An arginine on a loop between helices marks one edge of our site, beside a stretch of leucine and isoleucine side chains. It belongs to the target, a transcriptional regulator of the AbiEi antitoxin family (type IV toxin–antitoxin system) from Sharpea azabuensis.

Here is the target sequence: MQELKERGLLQYKISKLVNMGKLIKLIKSYFENINYCGEESDFYYVEAYAPKGVICLLSAASYYNLTTYIPDAVDVAIPRKAKMSTIPDWPPMKVHYYTNDRHDIGVIMVKEGKNEFQICNMEKTVVDIIYYRKKISIEEMKEIMVNYLRRKERNLNRLIQYAQLMKCEKVMRQYLDVLL

We began with this helical, 94-residue minibinder: SPEIERLEREFREKFREMREAERRVDRKLDEFFAGEGGRAELIRLMKELWKAVKRMQRAASKLFMEMARQAGITNPTPSQKRQFIVAHRERAAQ

Predicted starting complex, target first:
Amino acid sequence: MQELKERGLLQYKISKLVNMGKLIKLIKSYFENINYCGEESDFYYVEAYAPKGVICLLSAASYYNLTTYIPDAVDVAIPRKAKMSTIPDWPPMKVHYYTNDRHDIGVIMVKEGKNEFQICNMEKTVVDIIYYRKKISIEEMKEIMVNYLRRKERNLNRLIQYAQLMKCEKVMRQYLDVLL
Amino acid sequence: SPEIERLEREFREKFREMREAERRVDRKLDEFFAGEGGRAELIRLMKELWKAVKRMQRAASKLFMEMARQAGITNPTPSQKRQFIVAHRERAAQ
Repeated sequence: MQELKERGLLQYKISKLVNMGKLIKLIKSYFENINYCGEESDFYYVEAYAPKGVICLLSAASYYNLTTYIPDAVDVAIPRKAKMSTIPDWPPMKVHYYTNDRHDIGVIMVKEGKNEFQICNMEKTVVDIIYYRKKISIEEMKEIMVNYLRRKERNLNRLIQYAQLMKCEKVMRQYLDVLL
Repeated sequence: SPEIERLEREFREKFREMREAERRVDRKLDEFFAGEGGRAELIRLMKELWKAVKRMQRAASKLFMEMARQAGITNPTPSQKRQFIVAHRERAAQ
């Protein structure tokens, strides 16, 4: 009687702790998804789980302050043939598989002491938004393109070169004609 | 090599033309976002920049292919060609 009662109470306490842990994880994920702002500290986790991972798309656009839209996860580009270890519970990650000839375009390394991550430069970010336009709303794309073109540090010949390498220069030209 | 020297001269000419077209677009972008209008002219200048970039890249590609031939490289990879174009563009920008 007492042993079964004590065992039942322990099971209840363990179940309560597990459910509380699941609830905390769910709440944290919900708040991070709706308030995620692409913090640099989250990008350092990418190196640990995806050694060839490159921060891309909306996460990179947010890093450069090209968008007010908030990504709901860290966008990571990975070479199509690379293997990724276990996807972590935190931060939330979206994995995008690129061919090698597209993955390596415009990659830069950001270092802070012993912490580092790889990210698309600003021009590659804009080109990727155009290339993967089916994943991005027209409103997000317009904001990113216009904000990029407002930047004094823009490099237009690099933008066009990347669009040619990604084989989407015609599409980019069409969007530039319409969205300005 | 005389052929490489000629192709390098052609690349530098096209690079200069591309940089001038880029400067025209940059100035027009600044005017446009300052509220001075001129959307149609901006789009025209951007089209001219696209053409100038293509001409510069073609000149860089011709130079790369000749250098590869003289070095005995018969099947250069797209990565090798891209690396060359990036490096020569950066060198010419100095």

Every structure and binding change I describe was computed by a structure prediction model, and none was measured. Substitutions were always in the binder, and the residues they touched were the target's.

The first round combined p.Lys54Phe and p.Gln70Glu in the second helix. Lys54 had formed a salt bridge with Glu169 while lying near the like-charged Arg173; Gln70 had no steady contact. Our calculations indicated that the pair favored complex formation, and it became the working design. Phe54 only grazed Gln164, Glu70 stayed clear, and the binder's Glu90 gained a salt bridge with the target's Arg158. Relief of repulsion may have helped, but neither substitution was tested alone.

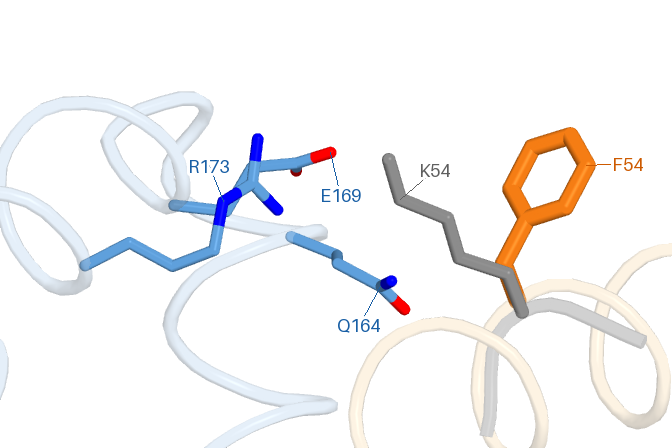
The p.Lys54Phe site with target Gln164, Glu169 and Arg173, showing the old side chain in gray, the new in orange and target residues in blue. Each close-up shows one of several predicted models, with close polar atoms joined by dashes; the discussion ignores those that don't recur across predictions.

Next came p.Val53Gly, where valine had rested against Asn157 and Ile160. Modelled in complex, this variant was seemingly a stronger binder, and we kept it. Gly53 made a backbone hydrogen bond to Gln164, so removing the side chain perhaps let the helix settle closer.

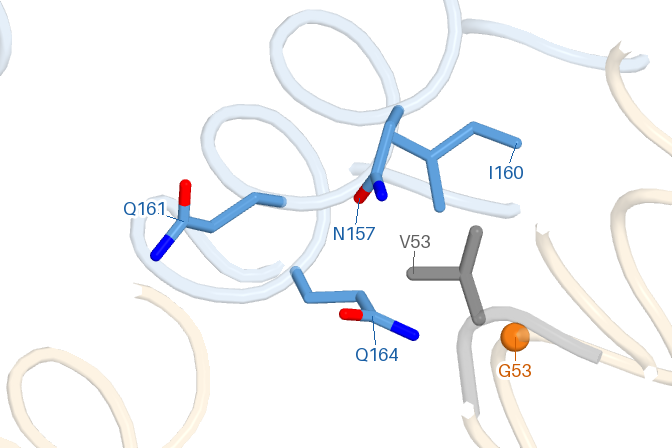
Position 53 in p.Val53Gly, with target Asn157, Ile160, Gln161 and Gln164.

We then logged p.Glu22Val with p.Met46Ala. Glu22, in the first helix, had hydrogen-bonded to the backbone of Leu156 and Asn157, and Met46 had leaned on Leu180. Predicted affinity worsened sharply. Val22 still touched both neighbors but could not supply those bonds, while Ala46 lost contact. Either loss could have been responsible.

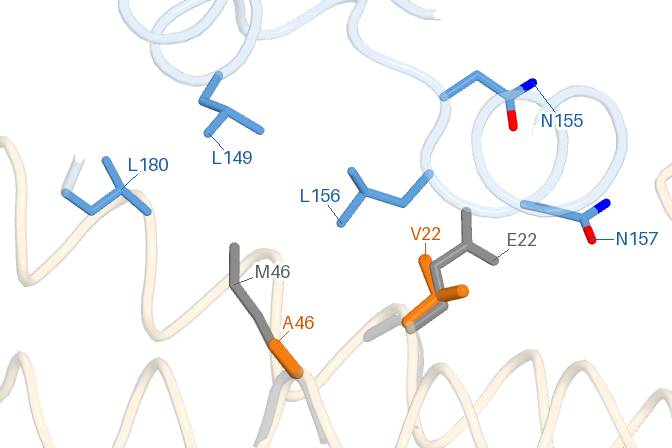
The p.Glu22Val and p.Met46Ala sites, with target Leu149, Asn155, Leu156, Asn157 and Leu180.

The following round paired p.Met18Leu with p.Arg82Met. Met18 had touched Asn157 and Ile160; Arg82, in the third helix, lay against Asp101 and Leu165. Calculations indicated a roughly neutral effect, so the working design stood. Leu18 lost Ile160 and Met82 added Ile105, possibly an even trade.

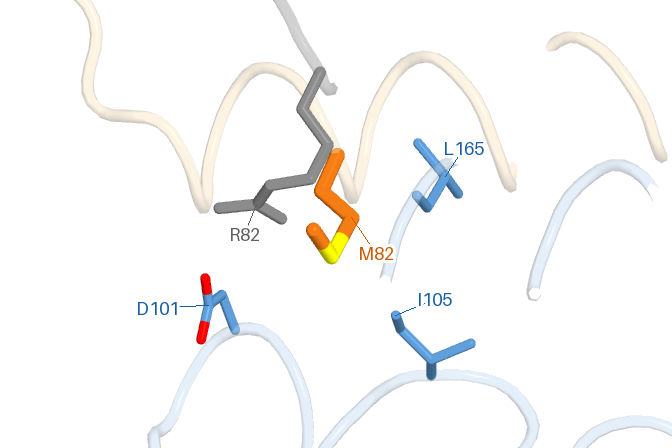
A view of p.Arg82Met with target Asp101, Ile105 and Leu165.

With p.Phe15Tyr, we changed a ring that only brushed Asn157. The modelled variant seemed no different as a binder and was not kept. Tyrosine was just as peripheral, its hydroxyl apparently finding little to do.

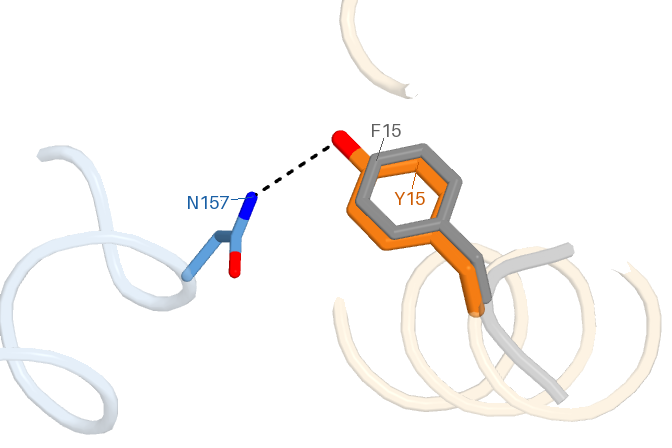
The p.Phe15Tyr site beside target Asn157.

Then came p.Asp26Trp. Asp26 had held Arg154, our loop arginine, through a salt bridge and a backbone hydrogen bond. Predicted affinity fell steeply, and we discarded the variant. The model could not place it with confidence, so I can only infer that losing the charge, perhaps with added crowding, was costly.

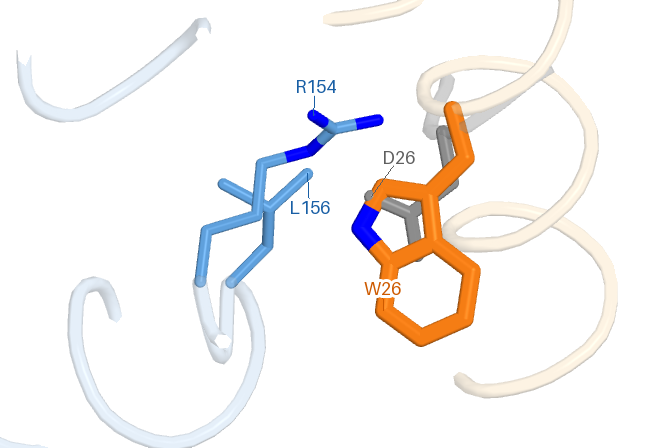
Position 26 in p.Asp26Trp, with target Arg154 and Leu156.

We next tried p.Gly53Gln with p.Val86Asp. Gly53 had its backbone bond to Gln164, and Val86 lay at the fringe of Gln161 and Leu165. Our calculations indicated that the pair disfavored complex formation, and it was dropped. Gln53 met Ile160 in place of that bond, while Asp86 hydrogen-bonded to Gln161. Renewed bulk at 53 may have held the helix away, though the aspartate could also have been at fault.

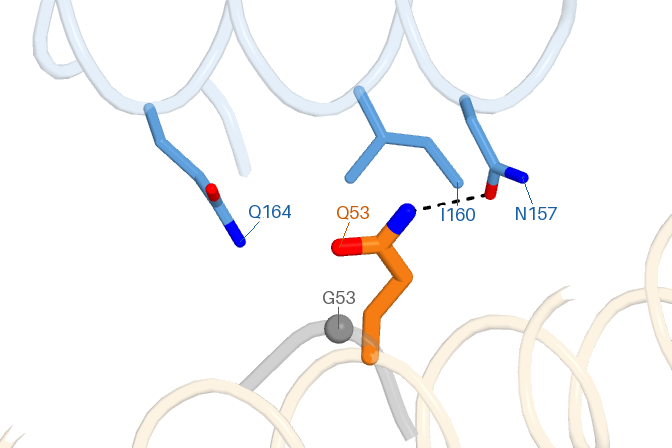
A view of p.Gly53Gln with target Asn157, Ile160 and Gln164.

The next substitution, p.Phe32Tyr, altered a first-helix residue with no steady target contact. In the model it appeared to bind more strongly, and it joined the working design. Tyr32 reached Leu180, and across the interface the binder's Phe54 and Ile85 gained backbone hydrogen bonds to the target's Gln164 and Gln161. The longer side chain may have subtly reseated the binder.

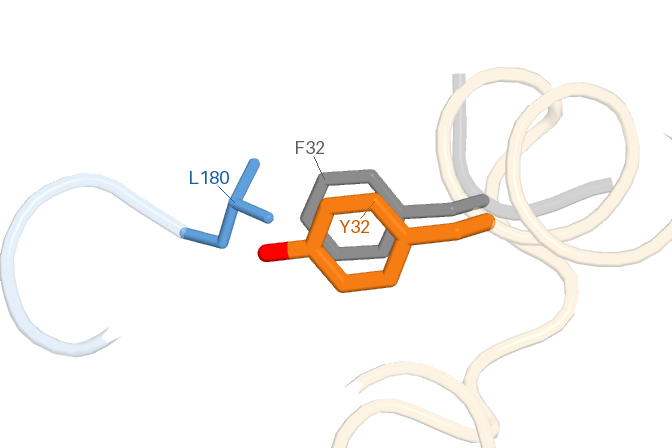
The p.Phe32Tyr site beside target Leu180.

We logged p.Val86Phe, where valine now sat against Tyr162. Computed affinity worsened greatly, so valine stayed. Phe86 touched both Tyr162 and Leu165, but the binder's Tyr32 lost the target's Leu180, and its Trp50 lost Gln164. The bulky ring probably bought local contact by shifting the whole binder.

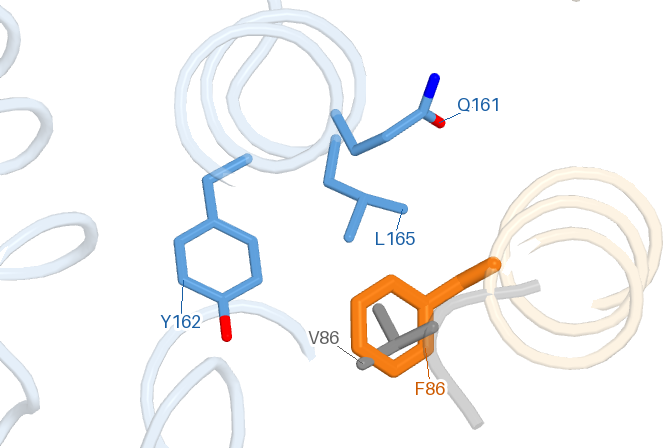
Position 86 in p.Val86Phe, with target Gln161, Tyr162 and Leu165.

In p.Phe33Val, we replaced a first-helix ring nestled against Val146, Leu149 and Arg150. Calculations indicated that this strongly disfavored the complex, and we set it aside. Val33 retained only Arg150, presumably being too short to cover the hydrophobic patch.

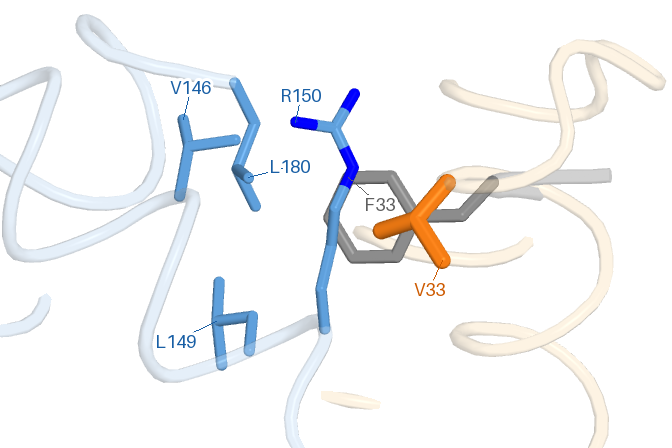
A view of p.Phe33Val with target Val146, Leu149, Arg150 and Leu180.

One turn back, p.Asp30Pro replaced another salt-bridge partner of Arg154. The modelled variant was seemingly a much weaker binder and was not kept. Pro30 hardly reached the arginine. Proline lacks both the charge and the amide hydrogen that a helix uses, so it may have hurt twice.

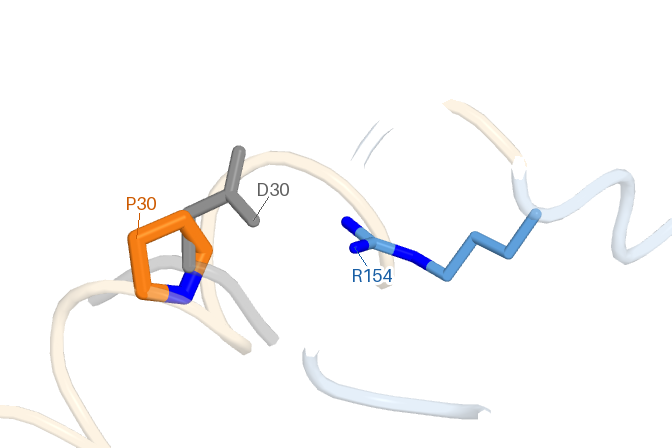
The p.Asp30Pro site beside target Arg154.

Then we logged p.Leu29Ile with p.Phe54Thr. Leu29 had lain along Arg154, and Phe54 had its backbone bond to Gln164. Predicted affinity worsened, leaving the working design unchanged. Ile29 added Leu149, and Thr54 still hydrogen-bonded to Gln164, so these contacts explained little. Both newcomers branch near the backbone, which may have suited their helices poorly.

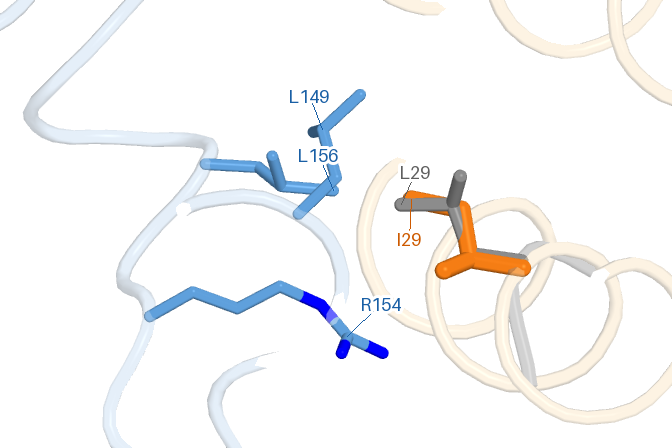
Position 29 in p.Leu29Ile, with target Leu149, Arg154 and Leu156.

We revisited that leucine beside Arg154 with p.Leu29Met alone. Our calculations indicated little effect on complex formation, and leucine stayed. Met29 touched Leu149 as well as Arg154, suggesting that another flexible hydrophobic side chain could serve here.

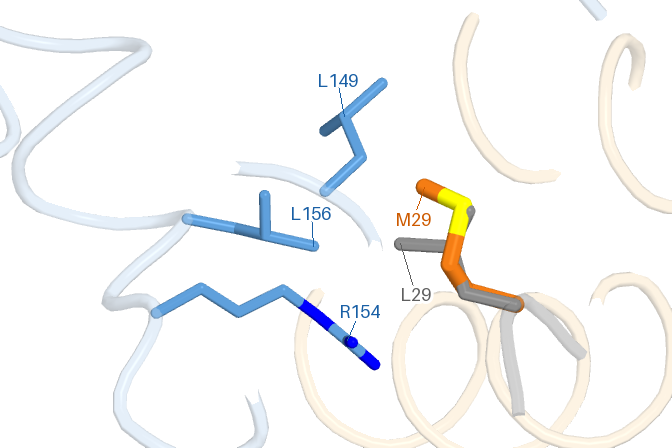
A view of p.Leu29Met with target Leu149, Arg154 and Leu156.

The next round joined p.Lys47Ala and p.Met56Leu in the second helix. Lys47 had skimmed Arg173, and Met56 had skimmed Asn157 and Gln161. As modelled, the variant seemed to bind about as well, and we did not adopt it. Ala47 remained marginal and Leu56 made no steady contact; both positions probably contributed little.

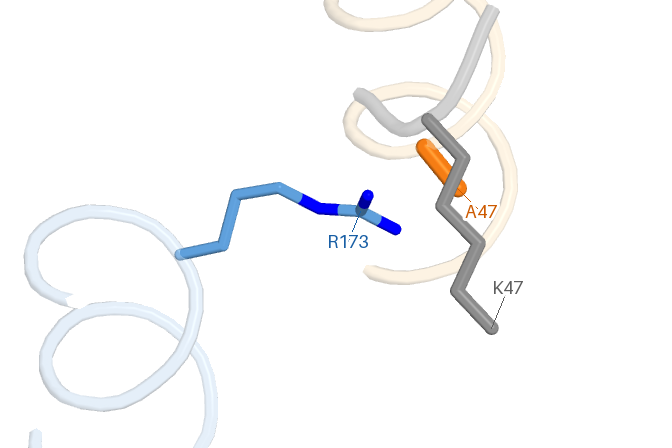
The p.Lys47Ala site beside target Arg173.

We returned with p.Asp26Val to the aspartate that bridged to Arg154. Predicted affinity dropped sharply, and aspartate stayed. Val26 made only glancing contact with Arg154 and Leu156. Since small valine and large tryptophan both fared badly, the missing carboxylate was the likeliest common cause.

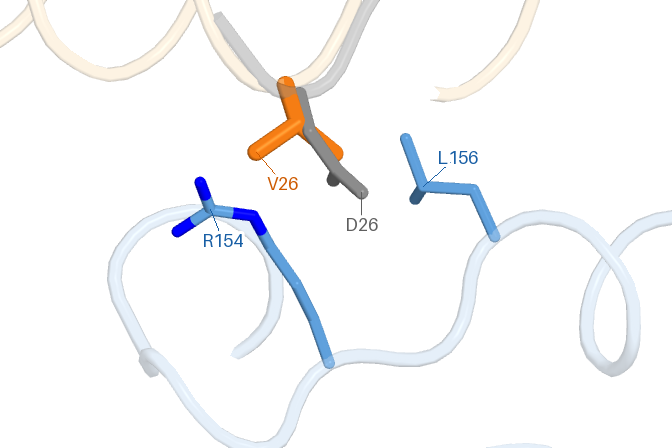
Position 26 in p.Asp26Val, with target Arg154 and Leu156.

Then came p.Leu29Glu with p.Trp50Gln. Leu29 had flanked Arg154, while Trp50 spread across Ile160, Ala163, Gln164, Glu169, Met172 and Arg173. Calculations indicated that the pair heavily disfavored complex formation, and it was discarded. No reliable arrangement emerged. Losing the broad indole surface was a plausible cause, but so was placing another acid among the binder's Asp26 and Asp30.

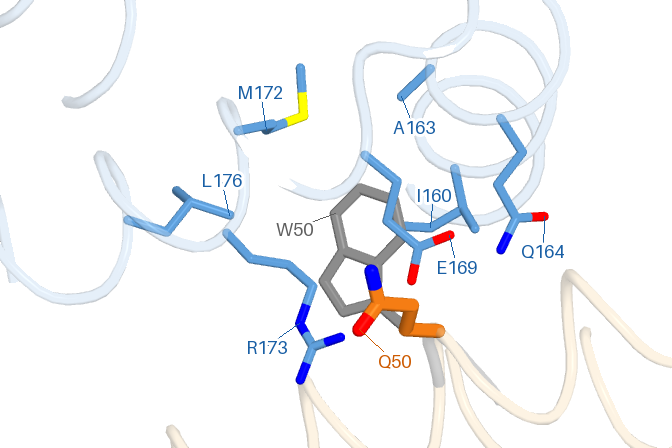
The p.Trp50Gln change laid onto the earlier design's pose, with target Ile160, Ala163, Gln164, Glu169, Met172, Arg173 and Leu176.

We also tried p.Arg89Ala. This third-helix arginine had hydrogen-bonded to Asn157 and Gln161 while lying against the like-charged Arg158. The modelled variant was seemingly no different as a binder, so we kept arginine. Ala89 scarcely touched Gln161; relief of repulsion may have offset the lost bonds.

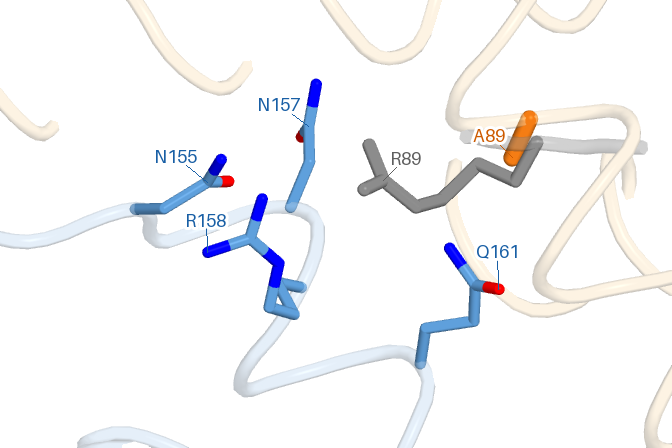
A view of p.Arg89Ala with target Asn155, Asn157, Arg158 and Gln161.

The best design overall carried p.Phe32Tyr, p.Val53Gly, p.Lys54Phe and p.Gln70Glu. It was predicted to bind far better than the start, with a confidently modelled interface.

Here is its sequence: SPEIERLEREFREKFREMREAERRVDRKLDEYFAGEGGRAELIRLMKELWKAGFRMQRAASKLFMEMAREAGITNPTPSQKRQFIVAHRERAAQ

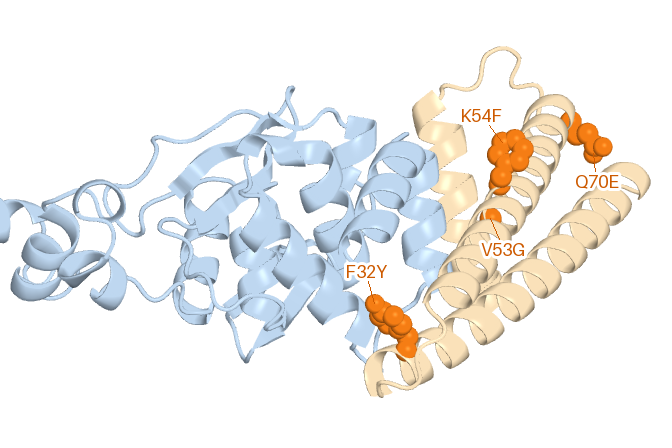
The final complex, with the target pale blue, the binder pale orange and side chains that differ from the start as orange spheres.

So what does this target want? The predictions favor aspartates at binder positions 26 and 30 facing the target's Arg154, a large hydrophobic ring at 33 over its Val146 and Leu149, and tyrosine at 32 reaching its Leu180. Elsewhere on the binder, they favor glycine at 53, a compact side chain at 86, and leucine or methionine at 29. They also support keeping Glu22 for its bonds to the target backbone, Met46 and Trp50 for packing, and Phe54, although these were changed only in pairs. Binder positions 15 and 89 looked tolerant, as did 18, 47, 56 and 82 in combination. The things to avoid are removing the acids around the target's arginine, putting proline in the first helix, shrinking the large hydrophobic side chains, and adding bulk where the binder already fits closely.